# Mutational analysis of a nanobody designed against RidA

The target was the enamine deaminase RidA from Chloroflexota: MELEHINPVNICPAPGYSHVVKAGNTVYIAGQVGRKPDGSLAGLDVESQTDQIFKNLIAALESVGGGLENLVKTMVYVTDATHLAGFKKVRDKYLTGNLPAQTGVIVKLGTPEFKIEIEAIAFIP

The starting nanobody, numbered sequentially along the chain, was: QVQLVESGGGLVQPGRSLRLSCAASGYDISRRYMAWYRQAPGKQRELVASIWFDGDIDYADSVKGRFTISRDNGKNTVYLQMNSLKPEDTAVYYCNVASGRYWGQGTQVTVSS

A model of the two together, with the target as the first chain:
């Protein structure tokens, strides 16, 4: 099994890890936060951050020949339960059809401005 | 196979215009990340302009107001219109499709008197 380590050109650089690791047909995507490619935050509200996260997920999947339809699992980390409604509003705009398995938890994130982080697993047959 | 063929580069005087084209084959560029990057001698490759999956467009600050990125889905082609060219725009320009997945071979743009 060959491992491919990819850092898409349009996701903020990731010193110390890979944004994407493809192991055969399985794609592991590092937790994405609401950062634009230049490292700046897309907005202070959870909806803006979630929108950027989905753009980052699409970039990650596109870099290995997939799309959102290939997602099989997401892990959603929010810093407060009040962010769940805004996350769901944006998620439902992006995810349609056969939906991935999802876990959601409330945690602290490494920088106070981050309200949400999403990691994902995909399968590309 | 996916191929990206850049064209439209050349030698021009400051203040003039060029239009770069990137024709894709083997890959439908509709609703994909599309970008032009450039690399000057001795420098790192830098983003010039991009079109995102949803149609959002970004420009490097150094080219805002002078360069325009566009695409023609019917011709499966991305363009970079470069107006008011300056010597600092001299570089090899690379077409990028699919968030870094595919790159062209590059086309040289030289702006000098």
């Amino acid at each position: 099994m060959e491992l491919e380590h990819i850092n898409p050109v349009n996701i903020c650089p990731a010193p110390g890890y890979s944004h994407v690791v493809k192991a055969g047909n399985t794609v592991y995507i590092a937790g994405q936060v609401g950062r634009k490619p230049d490292g700046s935050l897309a907005g202070l509200d959870v909806e803006s951050q979630t929108d950027q996260i989905f753009k980052n997920l699409i970039a990650a999947l596109e870099s290995v020949g997939g799309g959102l339809e290939n997602l099989v699992k997401t892990m959603v980390y929010v810093t407060d339960a009040t962010h769940l409604a805004g996350f769901k509003k944006v998620r439902d705009k992006y995810l349609t059809g056969n939906l991935p398995a999802q876990t959601g938890v409330i945690v602290k994130l490494g920088t106070p401005e981050f309200k949400i982080e999403i990691e994902a697993i995909a399968f590309i047959p | 196979q996916v191929q990206l063929v850049e064209s439209g580069g050349g030698l021009v005087q400051p203040g003039r215009s060029l239009r770069l084209s990137c024709a894709a084959s083997g890959y439908d560029i509709s609703r994909r990340y599309m970008a032009w990057y450039r690399q000057a001698p001795g420098k790192q490759r830098e983003l010039v302009a991009s079109i995102w999956f949803d149609g959002d467009i970004d420009y490097a600050d150094s080219v805002k107001g002078r360069f325009t990125i566009s695409r023609d889905n019917g011709k499966n082609t991305v363009y970079l219109q470069m107006n008011s060219l300056k010597p600092e725009d001299t570089a090899v320009y690379y077409c990028n499709v699919a968030s870094g997945r595919y790159w062209g071979q590059g086309t040289q743009v030289t702006v000098s008197s």

All binding outcomes were calculated from predicted structures, and nothing was measured.

## 1. Positions 34 and 98

The first design combined M to A at position 34 (CDR1) with A to G at position 98 (CDR3), and predicted binding was stronger. Position 34 had no lasting target contact in either form, while position 98 only grazed target E62 and S63. The contacts did not explain the gain, and neither mutation could be credited alone. Both entered the parent sequence.

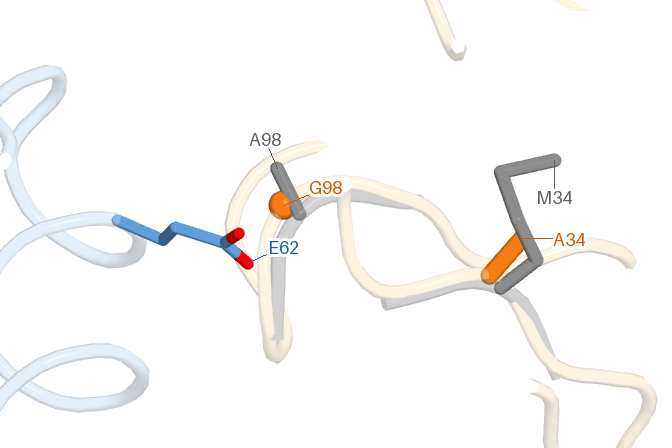
A to G at position 98 and M to A at position 34 with target E62, showing old side chains in gray, new ones in orange and the target in blue. Each close-up shows one of several predicted models, with close polar atoms joined by dashes; the text follows the consensus of the predictions, so the two can differ.

## 2. Position 52

Mutating W to F at position 52 in CDR2 was strongly disfavored by the calculation. The tryptophan had rested against target N10, P37 and K55, whereas with phenylalanine the nanobody could not be placed reliably. The smaller ring probably could not span these residues, and W52 was retained.

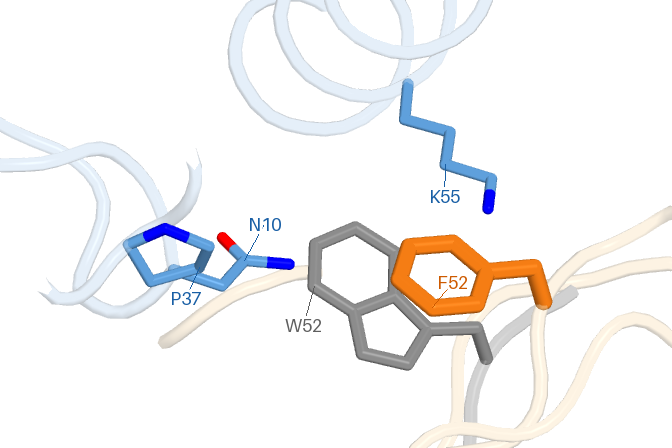
W to F at position 52, with target N10, P37 and K55.

## 3. Positions 98 and 99

G to N at position 98 together with S to Q at position 99 was predicted to be highly deleterious. In the parent sequence, G98 brushed the target, while S99 hydrogen-bonded to target N10 and E62 and lay against A59. No dependable complex emerged, perhaps because larger side chains crowded this part of CDR3, and the pair was dropped.

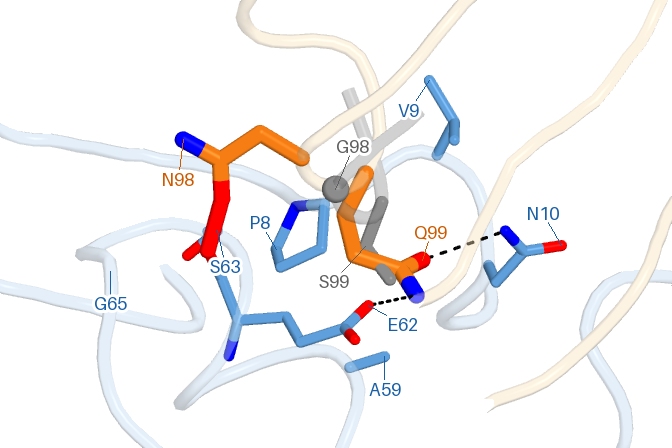
S to Q at position 99 and G to N at position 98, with target residues including N10, A59 and E62.

## 4. Positions 52 and 101

With W to L at position 52 and R to G at position 101, predicted binding was much weaker. R101 in CDR3 had hydrogen-bonded to the backbone of target S63 and lain along S63, V64 and G65. Removing that side chain and the broad W52 ring plausibly weakened separate anchors, but the binding mode became too uncertain to tell. Neither mutation was kept.

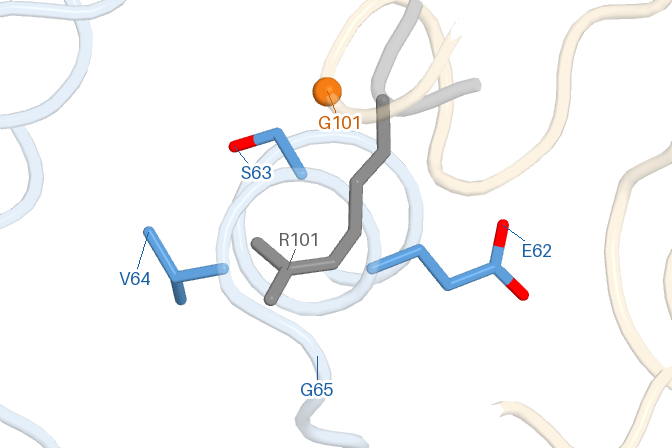
R to G at position 101, with target E62, S63, V64 and G65.

## 5. Position 32

Changing R to L at position 32 in CDR1 was expected to hurt considerably. Arginine had leaned on target E62; leucine also reached I58 and A59, and binder Y27 and R31 gained a hydrogen bond and a salt bridge, respectively, to E62. However, binder Y33 lost its backbone hydrogen bond to E62, and binder F53 and R101 lost packing against target I58 and S63, respectively. The new contacts apparently did not compensate, so R32 stayed.

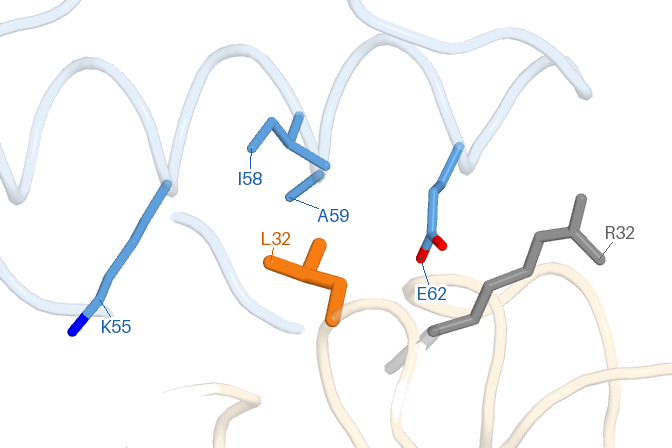
R to L at position 32, with target K55, I58, A59 and E62.

## 6. Position 96

The calculation favored N to V at position 96 in CDR3. Both residues made only marginal contact with target V9, but binder S99 gained a backbone-to-backbone hydrogen bond with it. Valine suits extended strands and may have helped by positioning the loop. This design became the parent sequence.

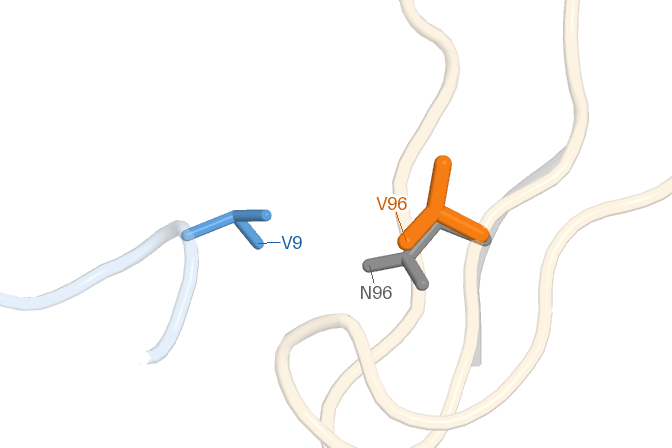
N to V at position 96, with target V9.

## 7. Positions 53 and 100

Pairing F to P at position 53 (CDR2) with G to R at position 100 (CDR3) made predicted binding far weaker. F53 had covered target K55, I58 and Y94, while G100 skimmed target V9. The design had no well-defined placement and was discarded. Lost aromatic packing, added bulk near V9, or both could have been responsible.

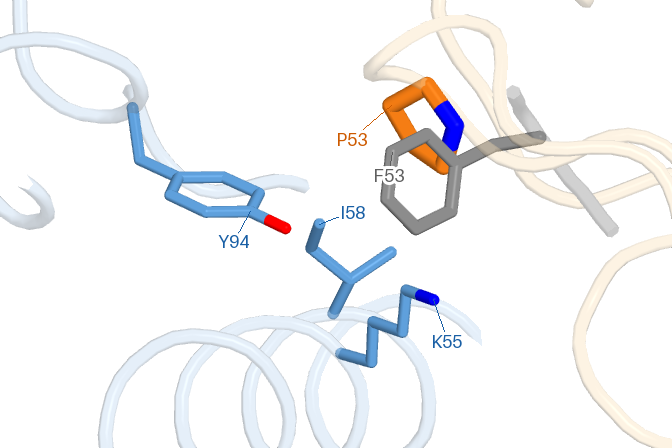
F to P at position 53, with target K55, I58 and Y94.

## 8. Positions 98 and 99

G to S at position 98 with S to N at position 99 was heavily disfavored. The links from binder S99 to target V9, N10, A59 and E62 gave way to an unreliable model. Even modest enlargement of this pair seemed too much, although the two effects were not separated. The parent sequence stood.

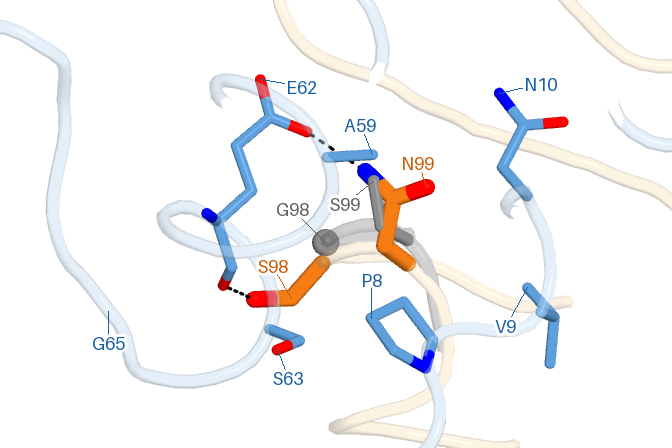
S to N at position 99 and G to S at position 98, with target residues including V9, N10 and E62.

## 9. Positions 53 and 96

F to P at position 53, now combined with the reversion of V to N at position 96, was predicted to be deleterious. Proline only grazed target I58 and E62, and binder R32 and W52 lost packing against target E62 and P37, respectively. Binder D54 and D56 approached target D51, a potentially repulsive arrangement. The backbone bond between binder S99 and target V9 also disappeared, consistent with a supporting role for V96. The design was set aside.

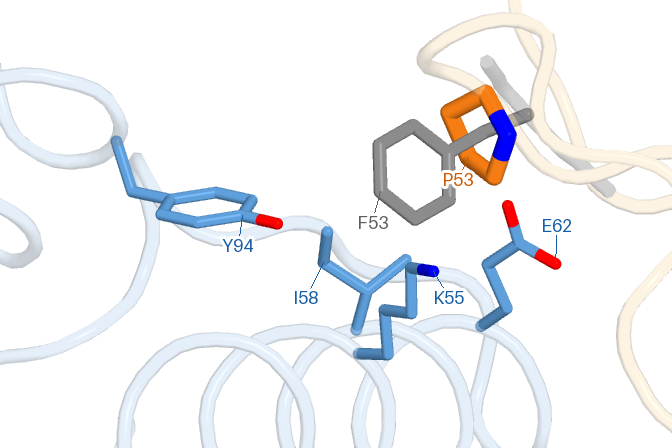
F to P at position 53, with target K55, I58, E62 and Y94.

## 10. Position 31

R to K at position 31 in CDR1 was predicted to be roughly neutral. Both side chains scarcely reached target E62, so an exchange that preserved charge presumably disturbed little. The parent sequence kept R31.

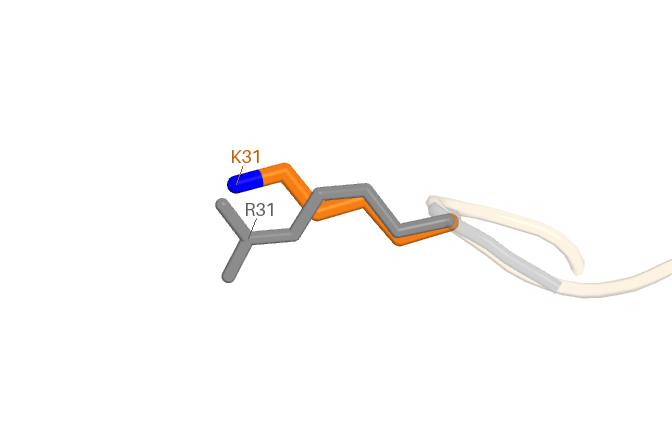
R to K at position 31, with no target residue near enough to be drawn.

## 11. Positions 98 and 101

Introducing G to H at position 98 and R to E at position 101 was expected to hurt greatly. No trustworthy complex remained. Histidine may have been too bulky beside target E62 and S63. Glutamate reversed the charge, and its side chain could not donate the hydrogen bond that arginine had offered the target S63 backbone. Both mutations were dropped.

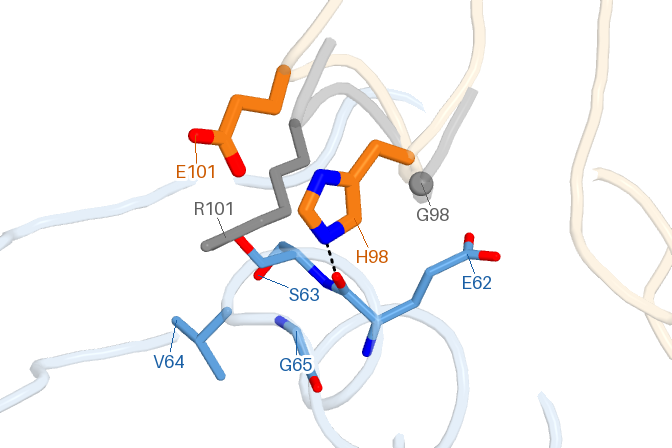
G to H at position 98 and R to E at position 101, with target E62, S63, V64 and G65.

## 12. Position 54

D to N at position 54 in CDR2 was predicted to be beneficial. Aspartate had formed a salt bridge with target K55, whereas asparagine made no persistent contact, so the contacts alone did not explain the gain. Because binder D56 also paired with K55, a second negative charge may have cost more in desolvation or repulsion than it returned. N54 joined the parent sequence.

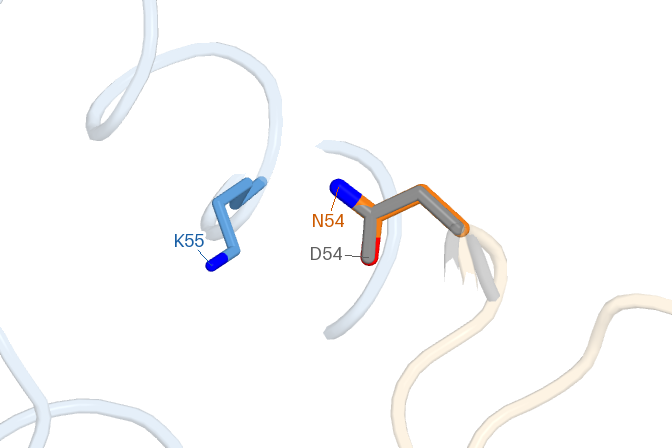
D to N at position 54, with target K55.

## 13. Positions 33 and 100

After Y to F at position 33 (CDR1) and G to S at position 100, predicted binding was much weaker. Phenylalanine preserved the packing against target N10 and the backbone hydrogen bond to E62. Serine pressed against target V9 and bonded to its backbone, and binder R101 gained a bond to the target V64 backbone, but binder S99 lost its backbone pairing with V9. That loss or the missing tyrosine hydroxyl may have outweighed the additions, and neither mutation was carried forward.

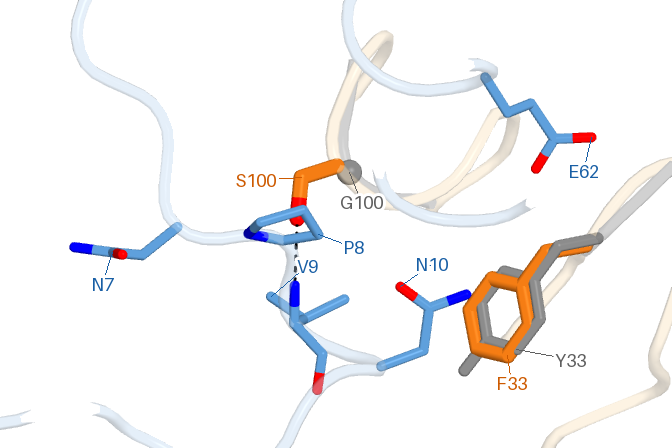
Y to F at position 33 and G to S at position 100, with target residues including V9, N10 and E62.

## 14. Position 99

The calculation disfavored S to G at position 99. Glycine kept the backbone bond to target V9 but gave up the hydrogen bonds to N10 and E62 and the contact with A59. Binder R101 also ceased to rest on target G65. The serine side chain thus appeared useful in itself and was retained.

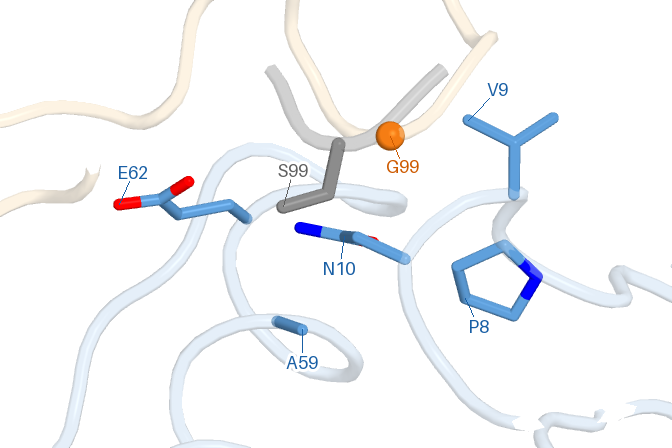
S to G at position 99, with target P8, V9, N10, A59 and E62.

## 15. Position 100

On its own, G to R at position 100 was predicted to be severely deleterious. Glycine had lightly touched target V9, while arginine left the complex poorly defined, suggesting that the loop needed glycine's small size or backbone freedom. This mutation could by itself have accounted for the outcome of design 7, and it was not adopted.

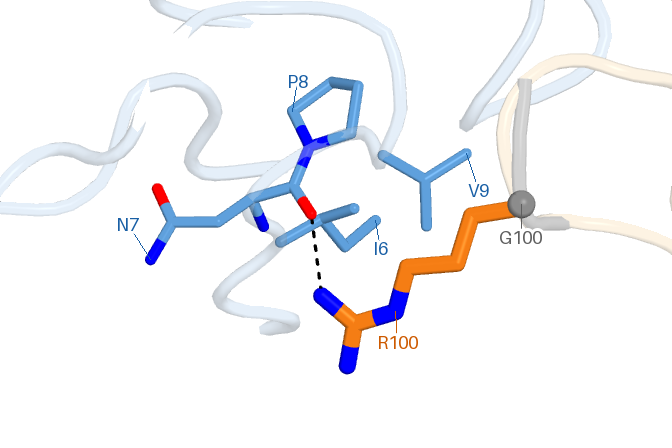
G to R at position 100, with target I6, N7, P8 and V9.

## 16. Positions 32 and 96

R to P at position 32 with V to I at position 96 was strongly disfavored. Proline contacted target I58 as well as E62, and binder Y27 gained a hydrogen bond to E62. Meanwhile, binder Y33 lost its backbone bond to E62, and binder W52 and F53 lost packing against target P37 and K55, respectively. Isoleucine, like valine, hardly met target V9. The resemblance to design 5 pointed to the loss of R32, without excluding an effect of I96. The parent sequence was unchanged.

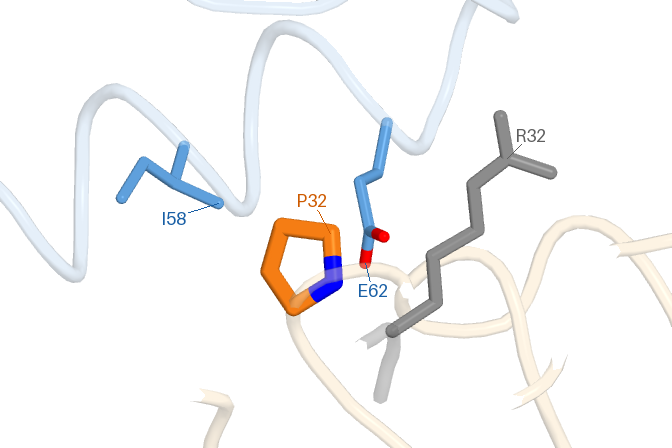
R to P at position 32, with target I58 and E62.

## The resulting design and the target's preferences

The best overall was design 12, carrying M to A at position 34, D to N at position 54, N to V at position 96 and A to G at position 98. Its interface was modelled with confidence, and predicted binding was far stronger than at the start.

Its sequence was: QVQLVESGGGLVQPGRSLRLSCAASGYDISRRYAAWYRQAPGKQRELVASIWFNGDIDYADSVKGRFTISRDNGKNTVYLQMNSLKPEDTAVYYCVVGSGRYWGQGTQVTVSS

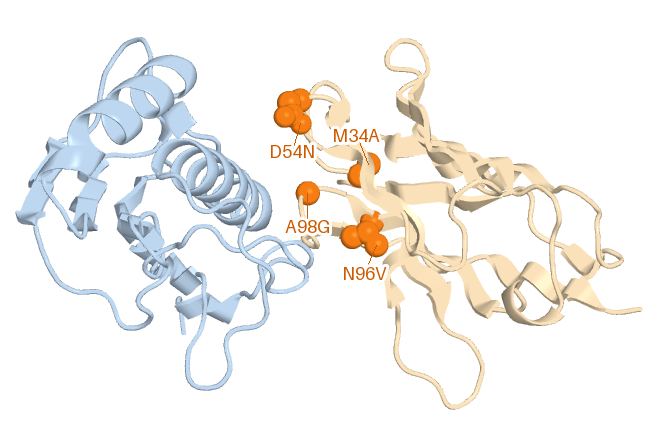
The whole final complex, with the target pale blue, the binder pale orange and side chains that differ from the start as orange spheres.

The predictions favored a binder that held both the target's V9 and N10 loop and its helix from K55 to V64. In CDR2, this meant the large ring of W52 against target N10, P37 and K55, with aromatic F53 over K55, I58 and Y94. Acidic D56 paired with target K55, while neutral asparagine was preferred to aspartate at binder position 54. In CDR1, R32 rested on target E62 and appeared to sustain the backbone hydrogen bond from binder Y33. Framework Y37 packed against target V9 and bonded to its backbone.

In CDR3, the calculation favored valine at position 96, a small hydroxyl-bearing S99 between two glycines, and the long, basic R101 along target S63 to G65. It disfavored designs that enlarged positions 98 to 100, shrank W52, or replaced R32, F53 or R101, although the mutations at positions 53, 98 and 101 were tested only in combination. The predicted gains came from adjusting residues beside the main contacts while leaving those anchors in place.